# Side-chain replacements in a nanobody designed against a DUF1844 protein

The target was a DUF1844 domain-containing protein from Verrucomicrobiota.

Target sequence, possibly a single domain of the protein: MNLPAVSAGLMIDVGRCSSTDHLHPMQADPRFNEFVILQAQNAGLFLGQIPDPRTGEKSVNLRAAKSVIDSLEMLEGKTRGNLTPTEEKLLSMALQNLRPLYLAADES

Starting nanobody, numbered sequentially along the chain: EVQLVESGGGLVQAGESLRLSCAASGSISDANLMGWYRQPPGKQREGVAAIFSDGATVYAESVKGRFAISKANAKNTVYLQMNSLRPEDTAVYYCKVDLLYRDYWGQGTQVTVSS

Predicted structure:
């Protein structure tokens, strides 16, 4: 990128990252969806909703469940305005499903 | 260390309302979770309502539509508005704050709902 392009970067930068990419919705990344699903499954395991695949037993680890929920909340905040509608829906639904389960499991 | 003090409990008739307050001795703006729990006579303590760091609220099924949790960060206080009270809501109500991954509990306030 030469100096005129850097100067145009204060107004526009046609060589750095295509100005049209900044005007389009964020592109989907399937790794995002896979990550959210994995975290929701881990939280479901920690909340006793999913049996341990190795033993077939259910157990509760509230601290681990809360850690996953907190991480998903952090992710939601850090990605706000930068997710496709499908990605946003998946993350919001994961949190909507997990939080009531956490409250119900948090008996003591 | 944060200290929590509940207030607003008492004896009321079924159908009436109460508002519980939980005042914290320090800032709660960074709390991971703030919630209300209750221990009915002879039963284990149970979750009633919680508010998460992003403002999302959740409720036990038995209180949905009747209870509302809220917070005022500037006053370091979390509230529980309890409407349409029933005798089954009789319990000691406790405030919990999860701050820096440590749980802090209040001493509890008694709510008694007579029929």
């Amino acid at each position: 990128m030469n100096l005129p392009a850097v100067s145009a970067g204060l107004m526009i930068d046609v060589g750095r990252c295509s100005s049209t990419d900044h005007l389009h919705p964020m592109q989907a990344d399937p790794r995002f969806n896979e990550f959210v699903i994995l975290q929701a499954q881990n939280a479901g395991l920690f909340l006793g909703q999913i049996p341990d695949p190795r033993t077939g037993e259910k157990s509760v680890n509230l601290r681990a469940a809360k850690s996953v929920i907190d991480s998903l909340e952090m992710l939601e905040g850090k990605t706000r305005g930068n997710l496709t509608p499908t990605e946003e829906k998946l993350l919001s639904m994961a949190l909507q499903n997990l939080r009531p389960l956490y409250l119900a499991a948090d008996e003591s | 260390e944060v200290q929590l003090v509940e207030s607003g409990g008492g004896l009321v008739q079924a159908g009436e309302s109460l508002r519980l307050s939980c005042a914290a001795s320090g800032s709660i703006s960074d709390a991971n979770l703030m919630g209300w729990y209750r221990q009915p006579p002879g039963k284990q303590r149970e979750g009633v309502a919680a508010i998460f760091s992003d403002g999302a609220t959740v409720y036990a099924e038995s209180v949905k539509g009747r209870f509302a949790i809220s917070k005022a960060n500037a006053k370091n206080t979390v509230y529980l508005q309890m409407n349409s009270l029933r005798p089954e809501d009789t319990a000691v109500y406790y405030c919990k704050v999860d701050l820096l991954y440590r749980d802090y509990w209040g001493q509890g306030t008694q709510v008694t709902v007579s029929s």

All structures and outcomes here come from computational prediction, and no affinity was measured.

## A CDR3 salt bridge and a CDR2 packing site

The first candidate, D98E, was predicted to be a neutral change. In the parent sequence, the best design up to that point, Asp98 of CDR3 formed salt bridges with target Arg63 and Lys66 while lying near the like-charged Asp70. The longer glutamate kept the bridge to Lys66, packed against that residue and Tyr102, and hydrogen-bonded to Tyr102. However, it gave up Arg63 and approached another acidic target residue, Asp106. Binder Asn32, Leu33 and Asp103 also lost interactions. Gains and losses apparently cancelled, and Asp98 was retained.

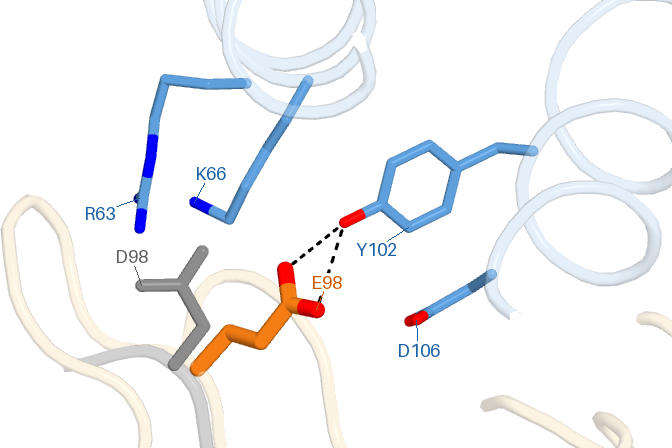
D98E is shown with the old side chain in gray, the new one in orange, and target Arg63, Lys66, Tyr102 and Asp106 in blue. In every panel, a dashed line is a polar contact in that particular model; some don't hold up in repeat predictions, and the text doesn't count them.

The replacement V58I appeared, in the prediction, to make the nanobody a far less potent binder than the parent sequence. Val58 of CDR2 packed against target Arg99, Pro100 and Leu103, and isoleucine touched the same residues. The contacts therefore did not explain the decline, although the site may have had little room for an extra carbon.

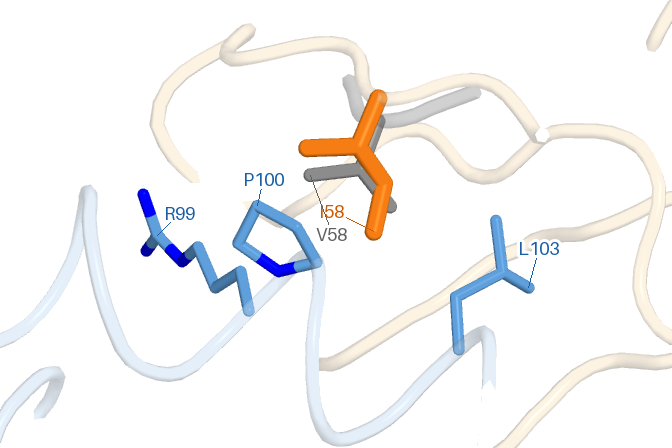
V58I is shown beside target Arg99, Pro100 and Leu103.

With V58A in place, predicted binding stayed about level. Alanine still met target Arg99 and Pro100 but no longer reached Leu103. Meanwhile, binder Phe52 gained packing against target Tyr102, and binder Asp54 against Glu73, which may have offset that loss. The position seemed to tolerate shrinking more readily than growth. With no clear benefit from the change, valine stayed.

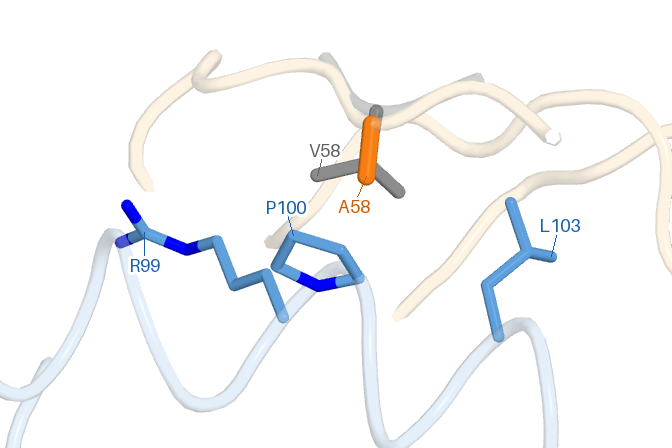
V58A is shown with target Arg99, Pro100 and Leu103.

## CDR1 and CDR2 along the helical surface

The next candidate, N32Y, was probably a worse binder, according to the model. Asn32 of CDR1 packed against target Asp70 and made a backbone hydrogen bond to Lys66. Tyrosine preserved the packing but not the bond. In addition, binder Leu33 parted from target Lys66 and Phe52 from Ile69, while binder Asp98 lost its bridge to Arg63 and came near Asp106. The bulky ring may have displaced the neighboring loops from this charged patch.

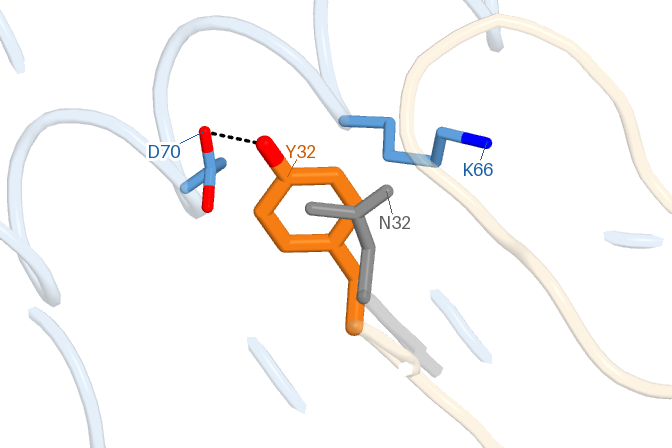
N32Y is shown next to target Lys66 and Asp70.

F52Y was expected to lower potency relative to the parent sequence. Phe52 of CDR2 lay against target Lys66, Ile69, Glu73 and Arg99, where a nonpolar ring could cover both the isoleucine and the hydrocarbon stems of charged side chains. Tyrosine retained only Glu73 and Arg99. In CDR1, Asn32 lost its hold on target Lys66 and Asp70, and Leu33 lost Lys66. The added hydroxyl presumably fitted poorly here and shifted the ring.

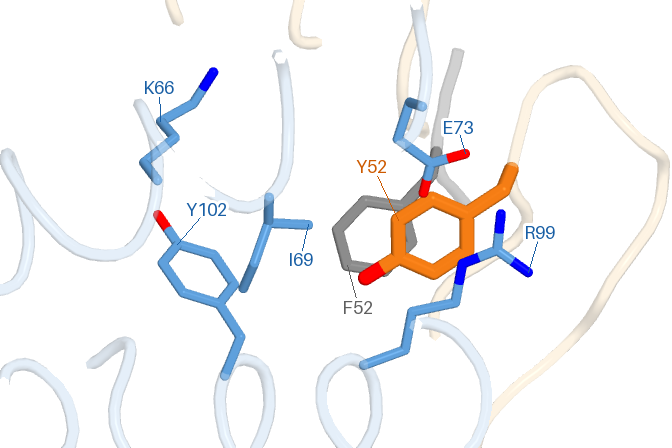
F52Y is shown among target Lys66, Ile69, Glu73, Arg99 and Tyr102.

When A50P was introduced, computed binding fell. Ala50 of CDR2 only grazed target Leu103, whereas proline packed against it. Binder Phe52 also reached target Tyr102, and Ser53 gained a backbone hydrogen bond to Glu73, but the framework residue Tyr37 lost its own packing on Leu103. Proline restricts the backbone and removes an amide hydrogen, so local distortion may have outweighed the new contacts.

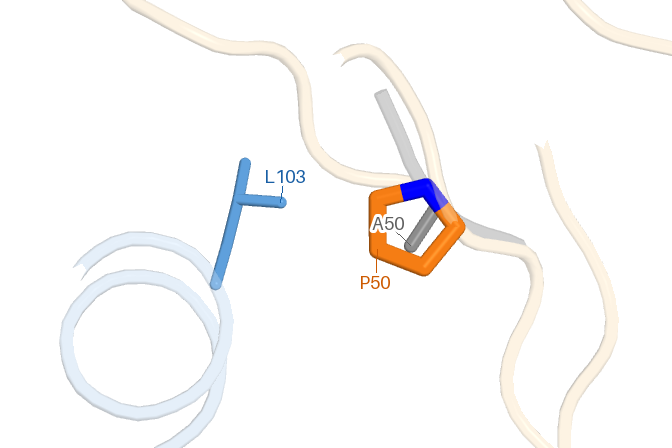
A50P is shown beside target Leu103.

F52V was predicted to give a far worse binder. No reliable bound arrangement emerged, so the valine's contacts could not be assigned. A short, branched side chain would be unlikely to span the target surface from Lys66 and Ile69 to Glu73 and Arg99 as phenylalanine had. Together with the tyrosine result, this suggested a need for a ring that was both broad and nonpolar.

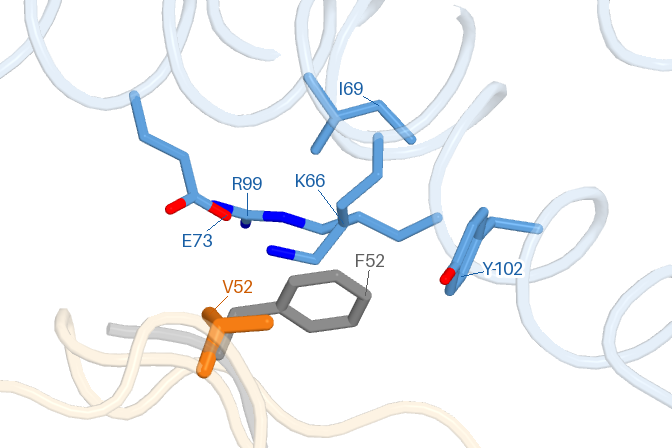
The F52V variant is laid onto the parent's pose, with target Lys66, Ile69, Glu73, Arg99 and Tyr102.

The model suggested that N32L would leave the nanobody less potent. Leucine packed against target Lys66 and Asp70 but lacked the backbone hydrogen bond that Asn32 had made to Lys66. Binder Asp98 gained a hydrogen bond to target Tyr102, and Leu100 a backbone bond to Arg63. Against this, Leu33 lost Lys66, and Asp98 again left Arg63 and neared Asp106. As with tyrosine, a larger, more hydrophobic residue seemed ill suited to these charged surroundings. The starting design remained the parent sequence.

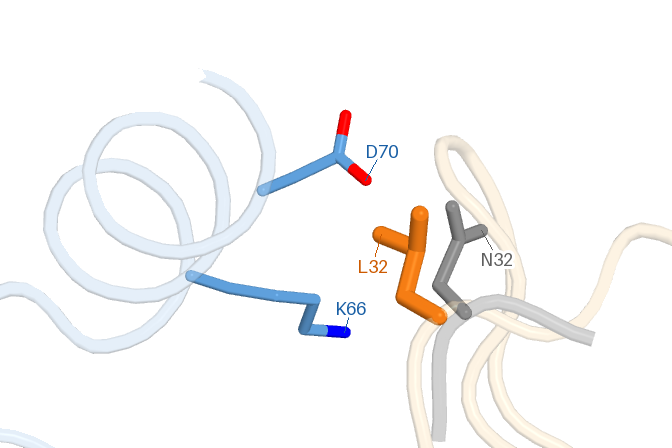
N32L is shown with target Lys66 and Asp70.

## The CDR3 margin and the region around target Leu103

With Y101F in place, modelled binding declined. Tyr101 of CDR3 made only glancing contact with target Arg63 and Asp70, and phenylalanine merely brushed Asp70. The backbone hydrogen bond from binder Asn32 to target Lys66 also disappeared. The hydroxyl may have suited this polar margin or steadied the loops, but such faint direct contacts offered little explanation.

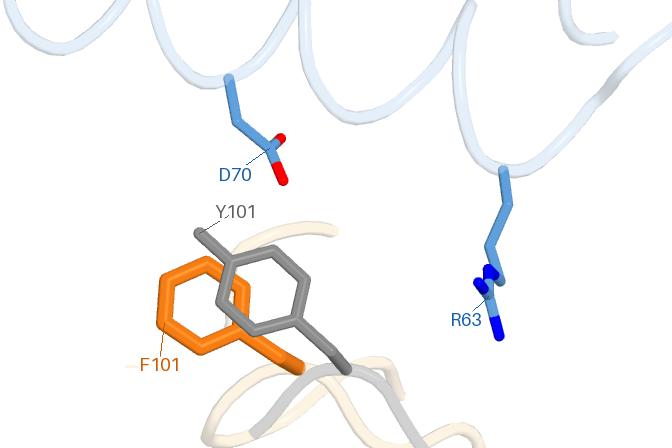
Y101F is shown near target Arg63 and Asp70.

V58F was probably a far worse binder, as judged by the prediction. Valine had fitted against target Arg99, Pro100 and Leu103, but the phenylalanine candidate could not be placed on the target with confidence. Although its contacts were unknown, the result agreed with the size limit suggested by isoleucine.

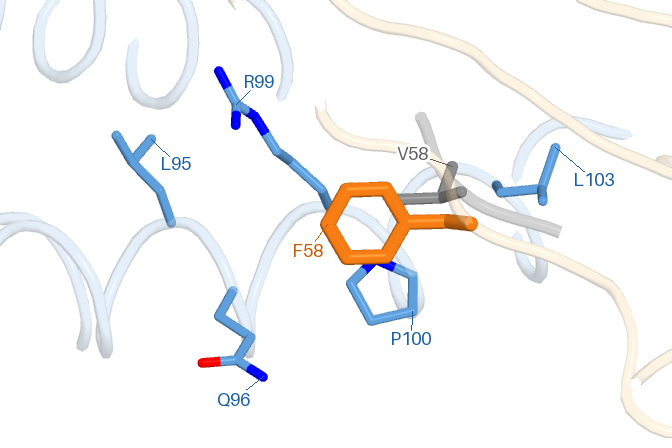
V58F is shown with target Leu95, Gln96, Arg99, Pro100 and Leu103.

A50G was computed to make the nanobody less potent than the parent sequence. Like alanine, glycine scarcely met target Leu103. The losses lay farther away, in the backbone bond from binder Asn32 to target Lys66 and the salt bridge from binder Asp98 to Arg63. Since both rigid proline and flexible glycine fared worse, alanine may have mattered mainly for supporting the nanobody's local shape.

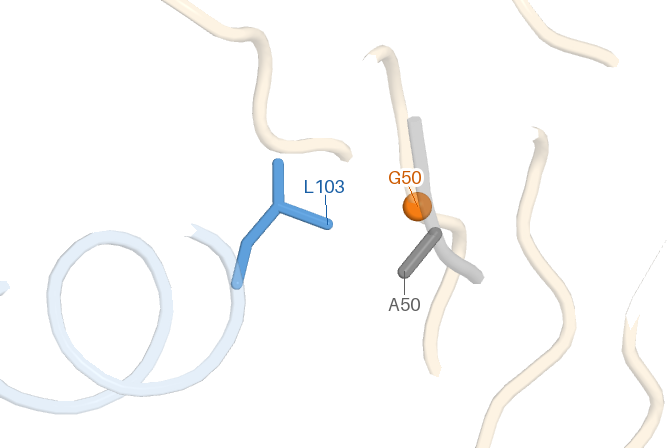
A50G is shown next to target Leu103.

Once K96H was made, predicted binding fell sharply. Lys96 of CDR3 had formed a salt bridge with Asp106 in a target loop, and the histidine candidate yielded no trustworthy model of the complex. Histidine is shorter than lysine and mostly uncharged at neutral pH, so it probably could not sustain that pairing.

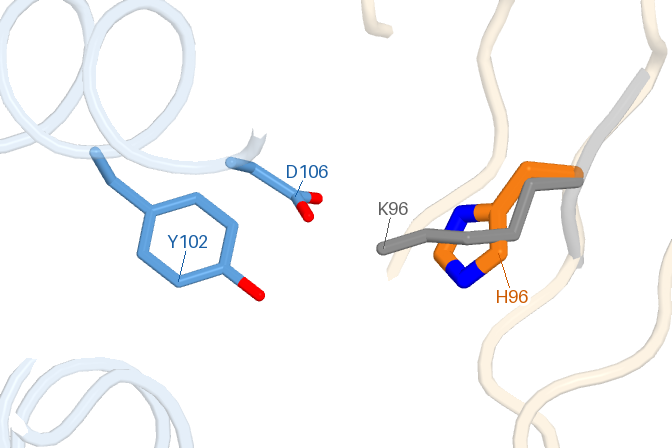
The K96H variant is laid onto the parent's pose, with target Tyr102 and Asp106.

The candidate carrying V58Y was predicted to be a far worse binder. Tyrosine kept valine's packing on target Arg99 and Pro100 but lost Leu103, which binder Ala50 now contacted. Across the interface, binder Asn32 separated from target Lys66 and Asp70, and Phe52 from Ile69. The ring may have pushed the nanobody out of position, consistent with the steep penalty for every enlargement of Val58. The parent sequence was still the starting design.

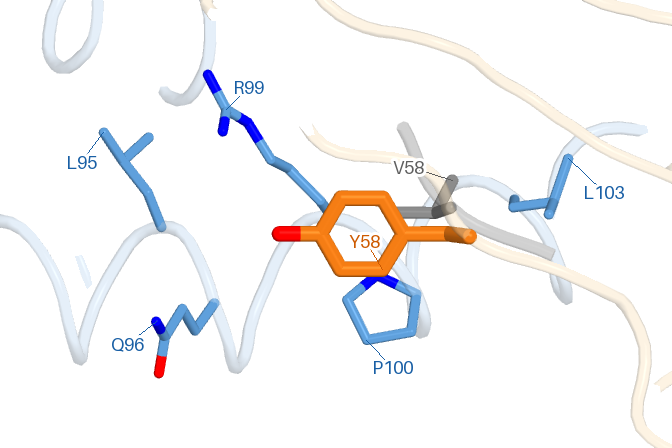
V58Y is shown among target Leu95, Gln96, Arg99, Pro100 and Leu103.

## Loop residues facing target Glu73, Leu103 and Lys66

S53G was expected to render the nanobody more potent than the parent sequence. Ser53 of CDR2 had hydrogen-bonded to target Glu73, and glycine bonded to the same residue through its backbone. Binder Phe52 gained packing against target Tyr102, and Asp54 against Glu73. Removing the side chain may have let the loop settle closer to the helix. The same packing gains had accompanied the neutral V58A, however, so they were unlikely to be the whole explanation. The S53G candidate became the parent sequence.

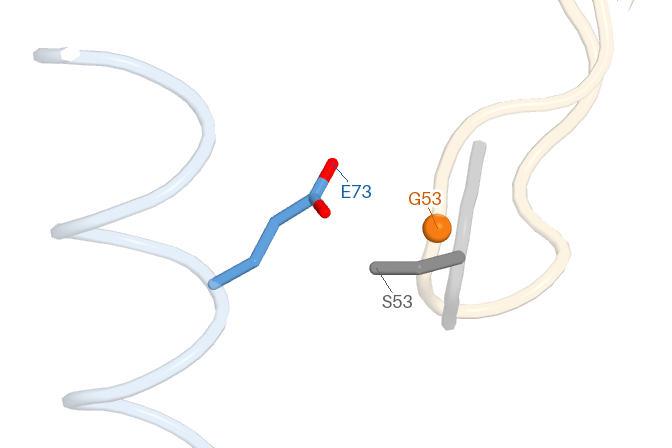
S53G is shown beside target Glu73.

With Y59F added to this new parent, predicted binding stayed about level. Either ring at this CDR2 position only skimmed target Leu103, and no other contacts changed. The hydroxyl evidently contributed little to the modelled interface, and the replacement was not carried forward.

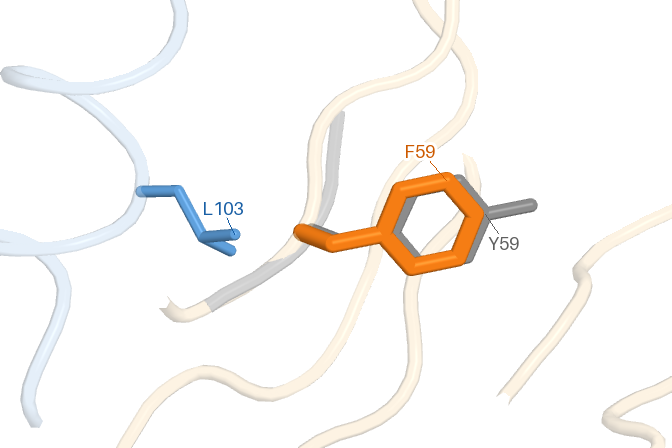
Y59F is shown near target Leu103.

N32S, also made in the S53G background, was probably a better binder, according to the model. Asparagine had packed against target Asp70 and bonded to Lys66 through its backbone. Serine gave up the packing but still hydrogen-bonded to Lys66, and binder Asp54 gained a backbone hydrogen bond to target Glu73. In contrast to tyrosine and leucine, a small polar residue may have satisfied the lysine without crowding the patch. This replacement was kept.

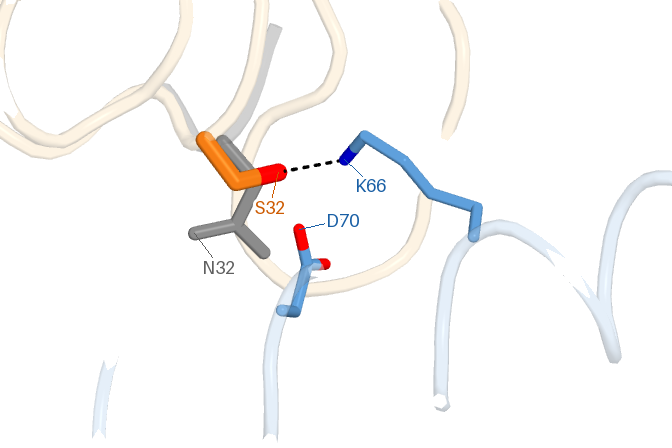
N32S is shown with target Lys66 and Asp70.

## What the target asks of a binder

The best design overall was N32S/S53G. It had a confidently modelled interface and was predicted to bind far better than the starting nanobody.

Final sequence: EVQLVESGGGLVQAGESLRLSCAASGSISDASLMGWYRQPPGKQREGVAAIFGDGATVYAESVKGRFAISKANAKNTVYLQMNSLRPEDTAVYYCKVDLLYRDYWGQGTQVTVSS

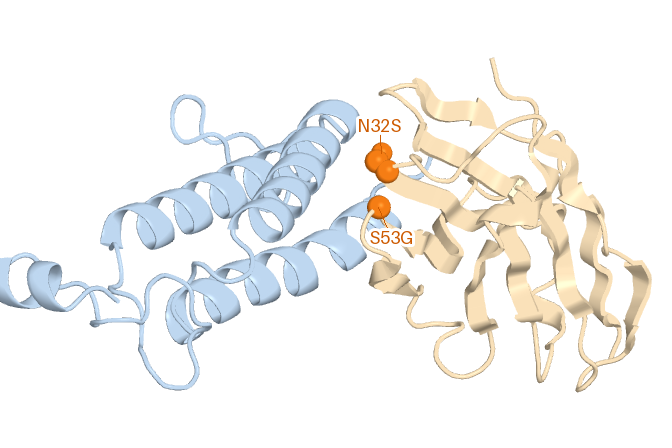
The final complex is shown with the target in pale blue, the binder in pale orange, and the positions changed by N32S/S53G as orange spheres.

The predictions favored a nonpolar aromatic ring at binder position 52, finally resting on target Lys66, Ile69, Arg99 and Tyr102. Nearby they favored small residues: serine at 32 to hydrogen-bond with target Lys66, and glycine at 53 to offer its backbone to Glu73. Binder position 58 suited valine or alanine against target Arg99 and Pro100, and position 50 did best with alanine.

Complementary charges surrounded this packing. The predictions favored lysine at binder position 96 opposite target Asp106, and accepted either acidic residue at 98 opposite Lys66. Binder Asp54 and Asp103 paired with target Arg99 and Arg63, respectively, while binder Leu33, Tyr37, Ala56 and Trp105 added packing, though none of these was varied.

The changes to avoid, on these predictions, were anything larger than valine at binder position 58, bulky hydrophobic residues at 32, proline or glycine at 50, a smaller or hydroxylated side chain at 52, histidine at 96, and removal of the Tyr101 hydroxyl.